The target is serine O-acetyltransferase from Bacteroidota.

Target sequence: MCYPIDKYFIIDIHTKLGKGVQLAHPYSTILNAESIGENLYVNHLVTVGEKNGKKPRLGDNVQLHAGCMIIGGITIGSNVEIGAGAVVVKDVPNNAIVVGNPSRVIAYKS

Starting binder: DPSDHWRIDEAEFDDEDERMEMTITALNTGRTYDLVARSDGGGQFVIYLSPDPDDATATLVDDDDFPDDDDPDALPLRFARR

Every structure and binding outcome we discuss is computed rather than measured.

## Candidate 1

We begin with I8L, R38F, Q44M and V46L, which together are predicted to disfavor binding relative to the starting design, our baseline. All four sit on binder strands, and two trade polar side chains for hydrophobic ones. Neither design can be placed reliably on the target, so we have no contacts to explain the loss. We keep the baseline.

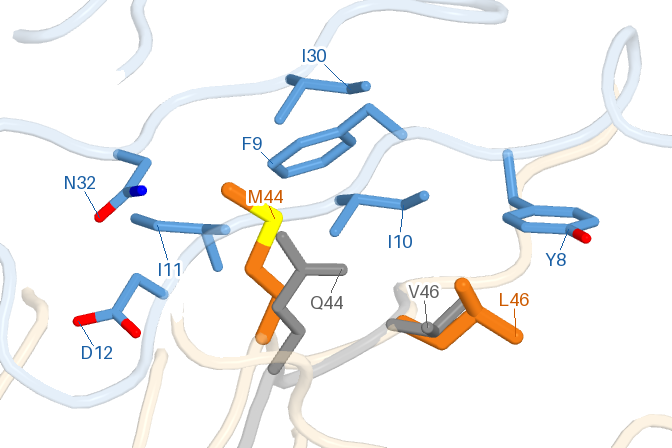
Binder substitutions Q44M and V46L near target residues Y8 to D12, with old side chains in gray, new ones in orange and target residues in blue. Here and below, any dashes link polar atoms that lie close in one sampled model; the text goes by what most predictions agree on, which may be fewer bonds.

## Candidate 2

With W6L, I8F, F45V and P51F, the modelled interface is worse than the baseline's. The binder loses two aromatic rings on its strands and gains two elsewhere, one replacing a loop proline. Its position on the target stays uncertain, and we drop the set without knowing which change hurts.

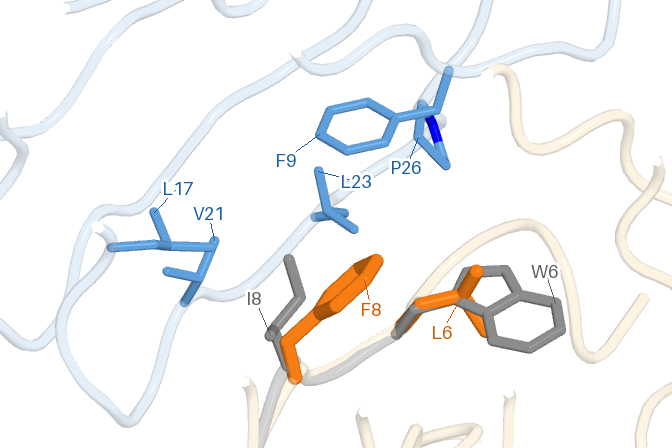
Binder substitutions I8F and W6L with target F9, L17, V21, L23 and P26.

## Candidate 3

The variant carrying I8E, A37M, I47V and Y48F is predicted to lose binding strength against the baseline. The sharpest chemical change puts a negative charge on the binder's first strand, while the two fourth-strand substitutions are conservative. Without a dependable complex, the cause remains open, and the baseline stays.

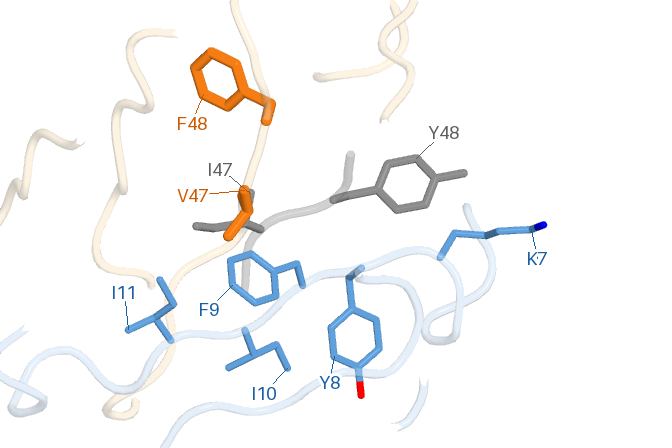
Binder substitutions I47V and Y48F beside target residues K7 to I11.

## Candidate 4

With I8T and F45W, predicted engagement with the target fades. Binder position 8 becomes smaller and more polar, and position 45, on the fourth strand, gets a larger ring system. Again there are no trustworthy contacts to interpret, and neither substitution is kept.

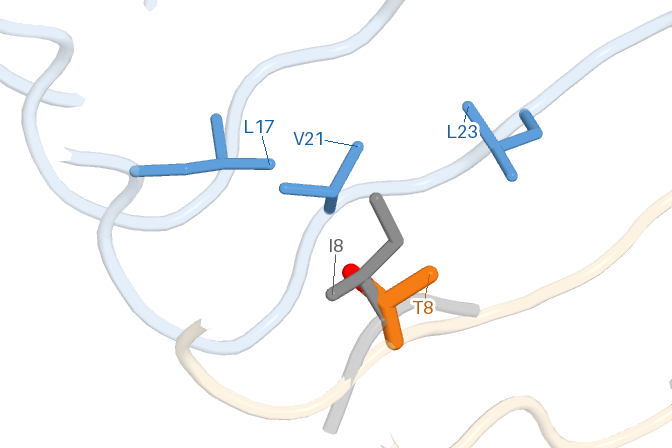
Binder substitution I8T with target L17, V21 and L23.

## Candidate 5

H5Y and L49Y are expected to leave the binder about as sticky as the baseline. Tyrosine offers both a ring and a hydroxyl, but adding it to the first and fourth strands produces no well-defined binding arrangement. We stay with the starting design.

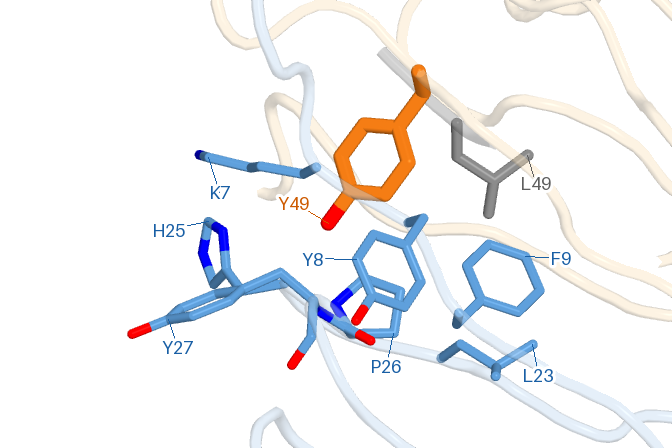
Binder substitution L49Y among target residues including K7, F9 and P26.

## Candidate 6

Applied to the baseline, I8L, Q44L, F45Q and Y48F are predicted to disfavor binding. Neighboring side chains on a strand point in opposite directions, so the changes at binder positions 44 and 45 move hydrophobic character from one face to the other. With the docking unresolved, we cannot tell whether that matters. We discard all four.

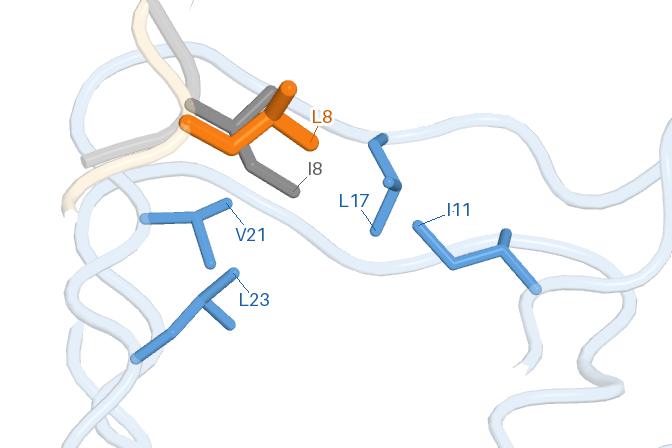
Binder substitution I8L with target I11, L17, V21 and L23.

## Candidate 7

The computed interface for W6T, D9Y, E18Y and Q44I is worse than the baseline's. The binder's strands give up a tryptophan, two negative charges and a glutamine. No reliable placement emerges to explain the result, so the baseline is unchanged.

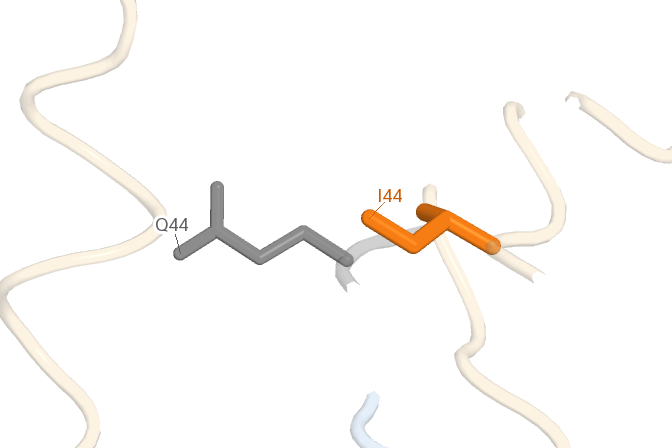
Binder substitution Q44I, with the old binder laid onto the new pose and no target residue close enough to draw.

## Candidate 8

The H5N and L49K variant is predicted to keep roughly the baseline's binding strength. This time we can read contacts: binder N5 rests against target A24, while binder K49 finds no lasting partner on the target. A clearer placement does not by itself mean a better design, and we carry neither substitution forward.

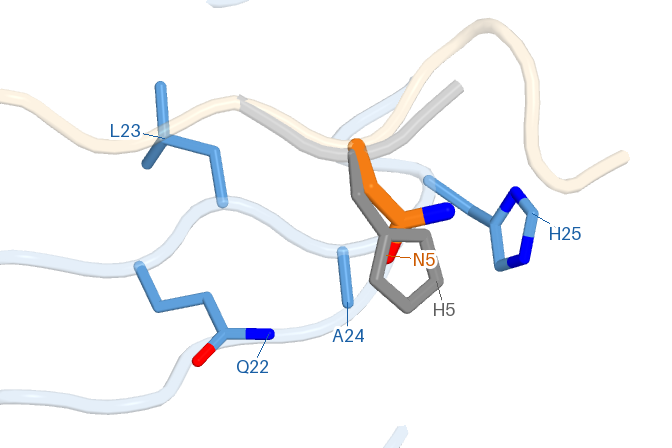
Binder substitution H5N beside target Q22, L23, A24 and H25.

## Candidate 9

With D15P and Y48G, predicted engagement intensifies greatly. Where the baseline has no settled position, this binder lays its loop residue P15 against target H14, and G48, on its fourth strand, just grazes target K7 and Y8.

Why might that help? Proline may stiffen the loop in a useful shape, and removing a bulky tyrosine may let the strand approach the target. The two arrive together, so we cannot divide the credit. This candidate becomes the baseline.

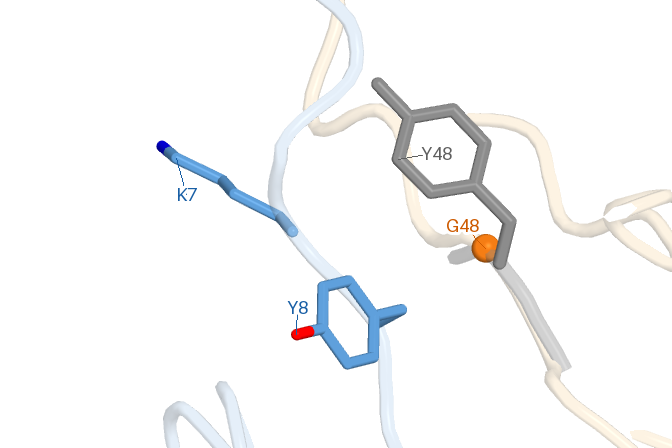
Binder substitution Y48G beside target K7 and Y8.

## Candidate 10

E18R, Q44R, V46R and S50N are expected to make the binder stickier than the new baseline. Binder Q44 already lies against target I10; arginine keeps that contact and also reaches target D12, forming a salt bridge. Its long aliphatic stem and positive tip suit a hydrophobic residue next to an acidic one.

Binder R46 contacts target Y8, where valine contacts both Y8 and I10. Binder position 18 still only brushes target I13, and position 50 remains unengaged. Elsewhere, binder P15 and F66 pick up target I13 and I10 respectively, and binder D69 gains a hydrogen bond to target N32. The salt bridge is a plausible contributor, though it is not isolated here. All four substitutions enter the baseline.

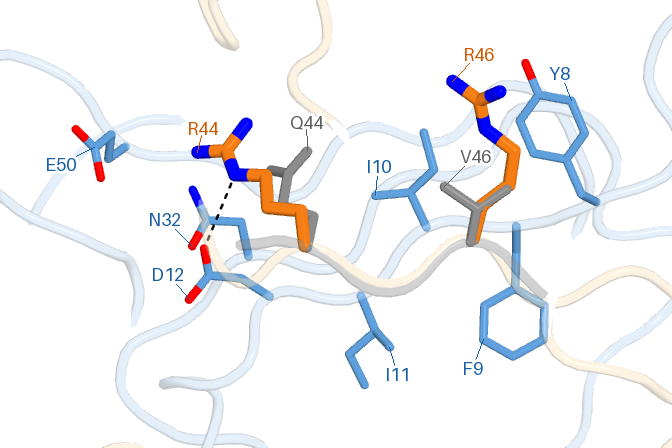
Binder substitutions Q44R and V46R with target residues including Y8, I10 and D12.

## Candidate 11

Added to that baseline, T32V and G43S are predicted to favor binding. Binder G43, in a loop, makes a backbone hydrogen bond with target I13. Serine preserves it and adds a hydrogen bond to target D12, whose carboxylate is a natural partner for a hydroxyl. Meanwhile, binder M20 gains contact with target I13 as binder P15 loses it.

Binder position 32 makes no sustained target contact before or after, so serine is the likelier contributor, although valine could help by stabilizing the third strand. We carry both forward.

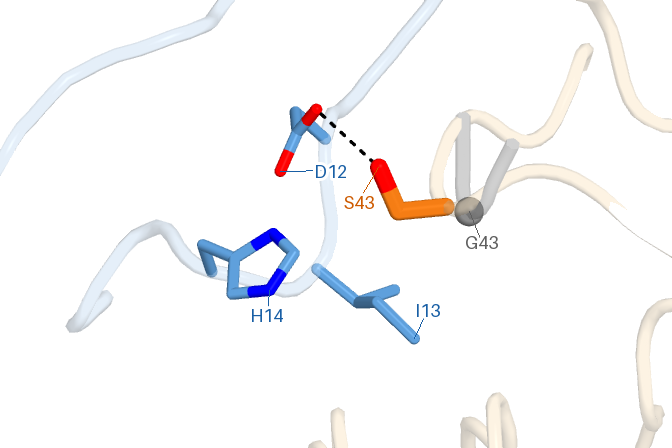
Binder substitution G43S with target D12, I13 and H14.

## Candidate 12

For S43G and D63P, the modelled interface is far worse than the baseline's. Glycine retains the backbone bond to target I13 but gives up the hydrogen bond to D12. Binder M20 also loses target I13, although binder I47 gains target I11.

Binder position 63 has no persistent target contact in either form. It does lie in the fifth strand, where proline, lacking a backbone NH, could disturb the fold. We keep the baseline.

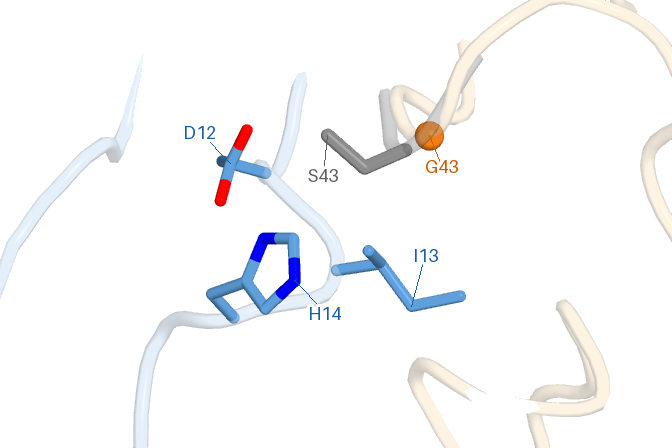
Binder substitution S43G with target D12, I13 and H14.

## Candidate 13

The S43G and D62S variant is predicted to lose strength against the baseline. Again the hydrogen bond to target D12 disappears, and binder P15 replaces M20 against target I13. Binder position 62, in the fifth strand, holds no regular target contact either way.

The two candidates share S43G, which supports a role for serine, and the larger loss in the previous one suggests an extra cost from proline. Neither substitution is kept.

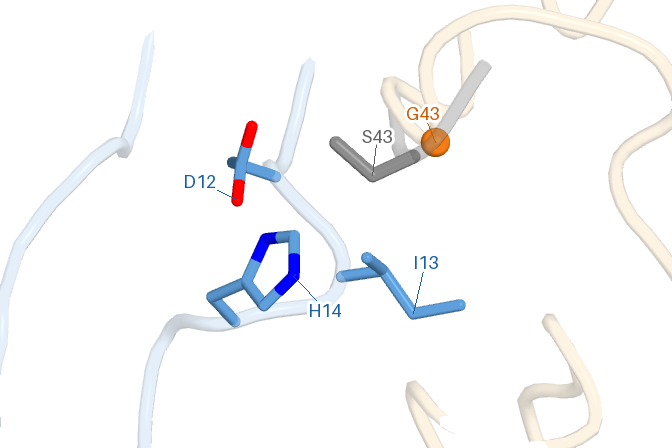
Binder substitution S43G in this candidate, beside target residues D12 to H14.

## Candidate 14

With I8Y, M22L, S43H and R78W, predicted engagement fades sharply. In the baseline, binder I8 nestles among target F9, L17, V21 and L23, while its backbone bonds to target G20 and V21. Binder S43 bonds to target D12 and I13, binder R78 lies against target M69, and binder M22 skims target F9 and I11.

The variant can no longer be placed with confidence. Tyrosine may be too large and polar for that hydrophobic cluster, or histidine may fit poorly in serine's place, but any of the four could contribute. The baseline stands.

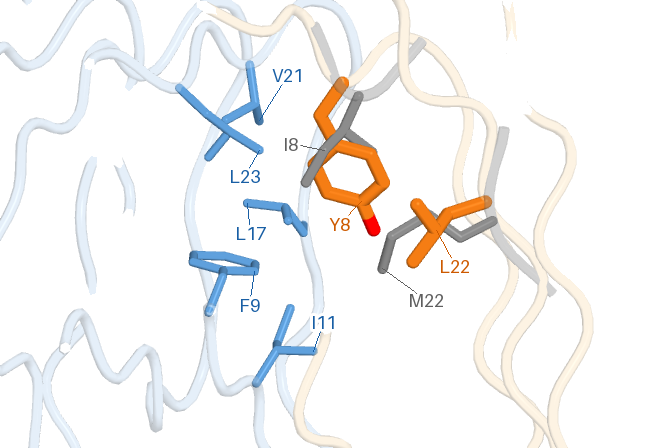
Binder substitutions I8Y and M22L with target F9, I11, L17, V21 and L23.

## Candidate 15

E10F, D14S, L49V and D70I are expected to make the binder less sticky. Binder V49 keeps leucine's backbone bond to target K7 and its contacts with F9 and P26, and adds packing against K7. Binder position 70 trades a light touch on target E50 and K51 for hydrophobic contact with M69 and I71. Binder position 10 loses its faint contact with target K19, while position 14 still grazes I13.

Binder P15 and P72 even gain target I13 and V89 respectively, so the contacts do not readily explain the loss. More contact need not mean stronger predicted binding, and we keep the baseline.

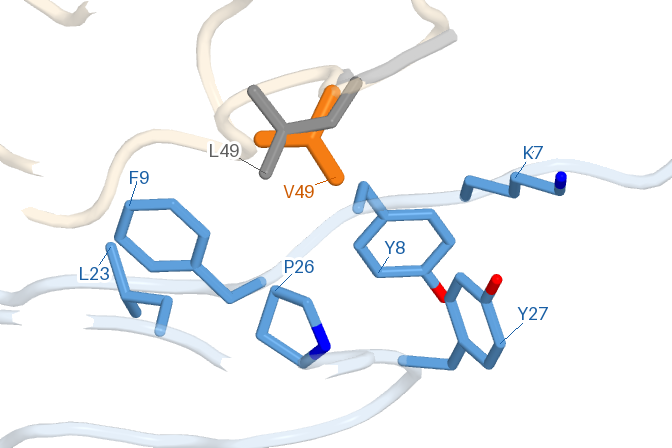
Binder substitution L49V among target residues including K7, F9 and P26.

## Candidate 16

Applied to the baseline, E10D, R18E, R44K and L49F are predicted to disfavor binding. Binder K44 preserves arginine's contacts, including the salt bridge to target D12. Binder F49 keeps the backbone bond to target K7 but loses leucine's packing against F9 and P26, suggesting that the rigid ring fits less well.

Binder position 10 slips away from target K19, position 18 still brushes I13, and binder W6 and P15 gain target P26 and I13 respectively. With four changes at once, position 49 is only a suspect. We keep none of them.

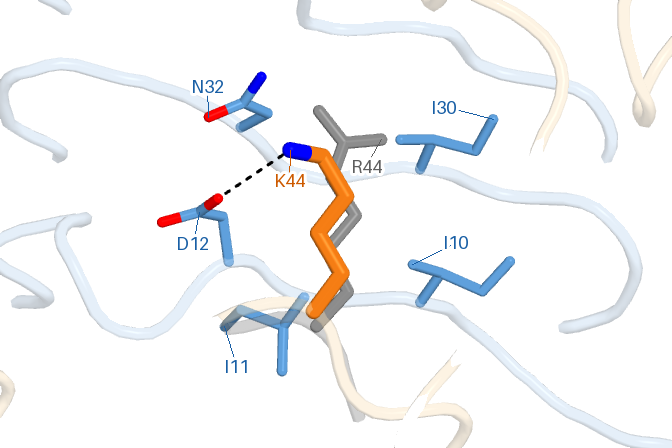
Binder substitution R44K with target I10, I11, D12, I30 and N32.

## What the predictions favor

The best design is candidate 11, with predicted binding far better than at the start. It carries D15P, E18R, T32V, G43S, Q44R, V46R, Y48G and S50N.

Final sequence: DPSDHWRIDEAEFDPEDRRMEMTITALNTGRVYDLVARSDGGSRFRIGLNPDPDDATATLVDDDDFPDDDDPDALPLRFARR

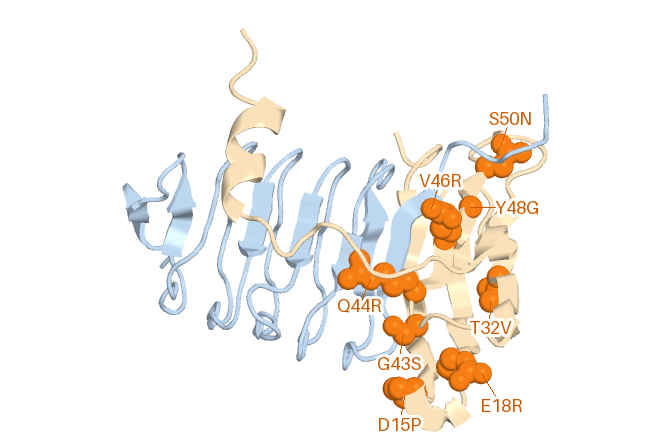
The whole final complex, with the target in pale blue, the binder in pale orange and side chains that differ from the start as orange spheres.

So what does this target want? The predictions favor backbone pairing along two stretches: binder D4, W6, I8 and D9 with the target segment from G20 to H25, and binder S43, F45, I47 and L49 with the segment from K7 to I13. Hydrophobic side chains accompany that pairing. Binder I8 meets target F9, L17, V21 and L23, binder F13 covers target I11, I13 and L17, and binder L49 meets target F9 and P26. Farther along, binder D69 hydrogen-bonds to target N32, and binder L75 rests on target M69 and I71.

Around target D12, the predictions favor a small hydrogen-bond donor at binder position 43 and a long, positive side chain at 44. They also favor proline at 15 with glycine at 48, tested only as a pair.

They lean against losing binder S43, putting phenylalanine at 49 or placing proline in the strand at 63. Every candidate that replaces binder I8 also fares worse. Each of those warnings comes from combined substitutions, so we treat them as inferences rather than rules.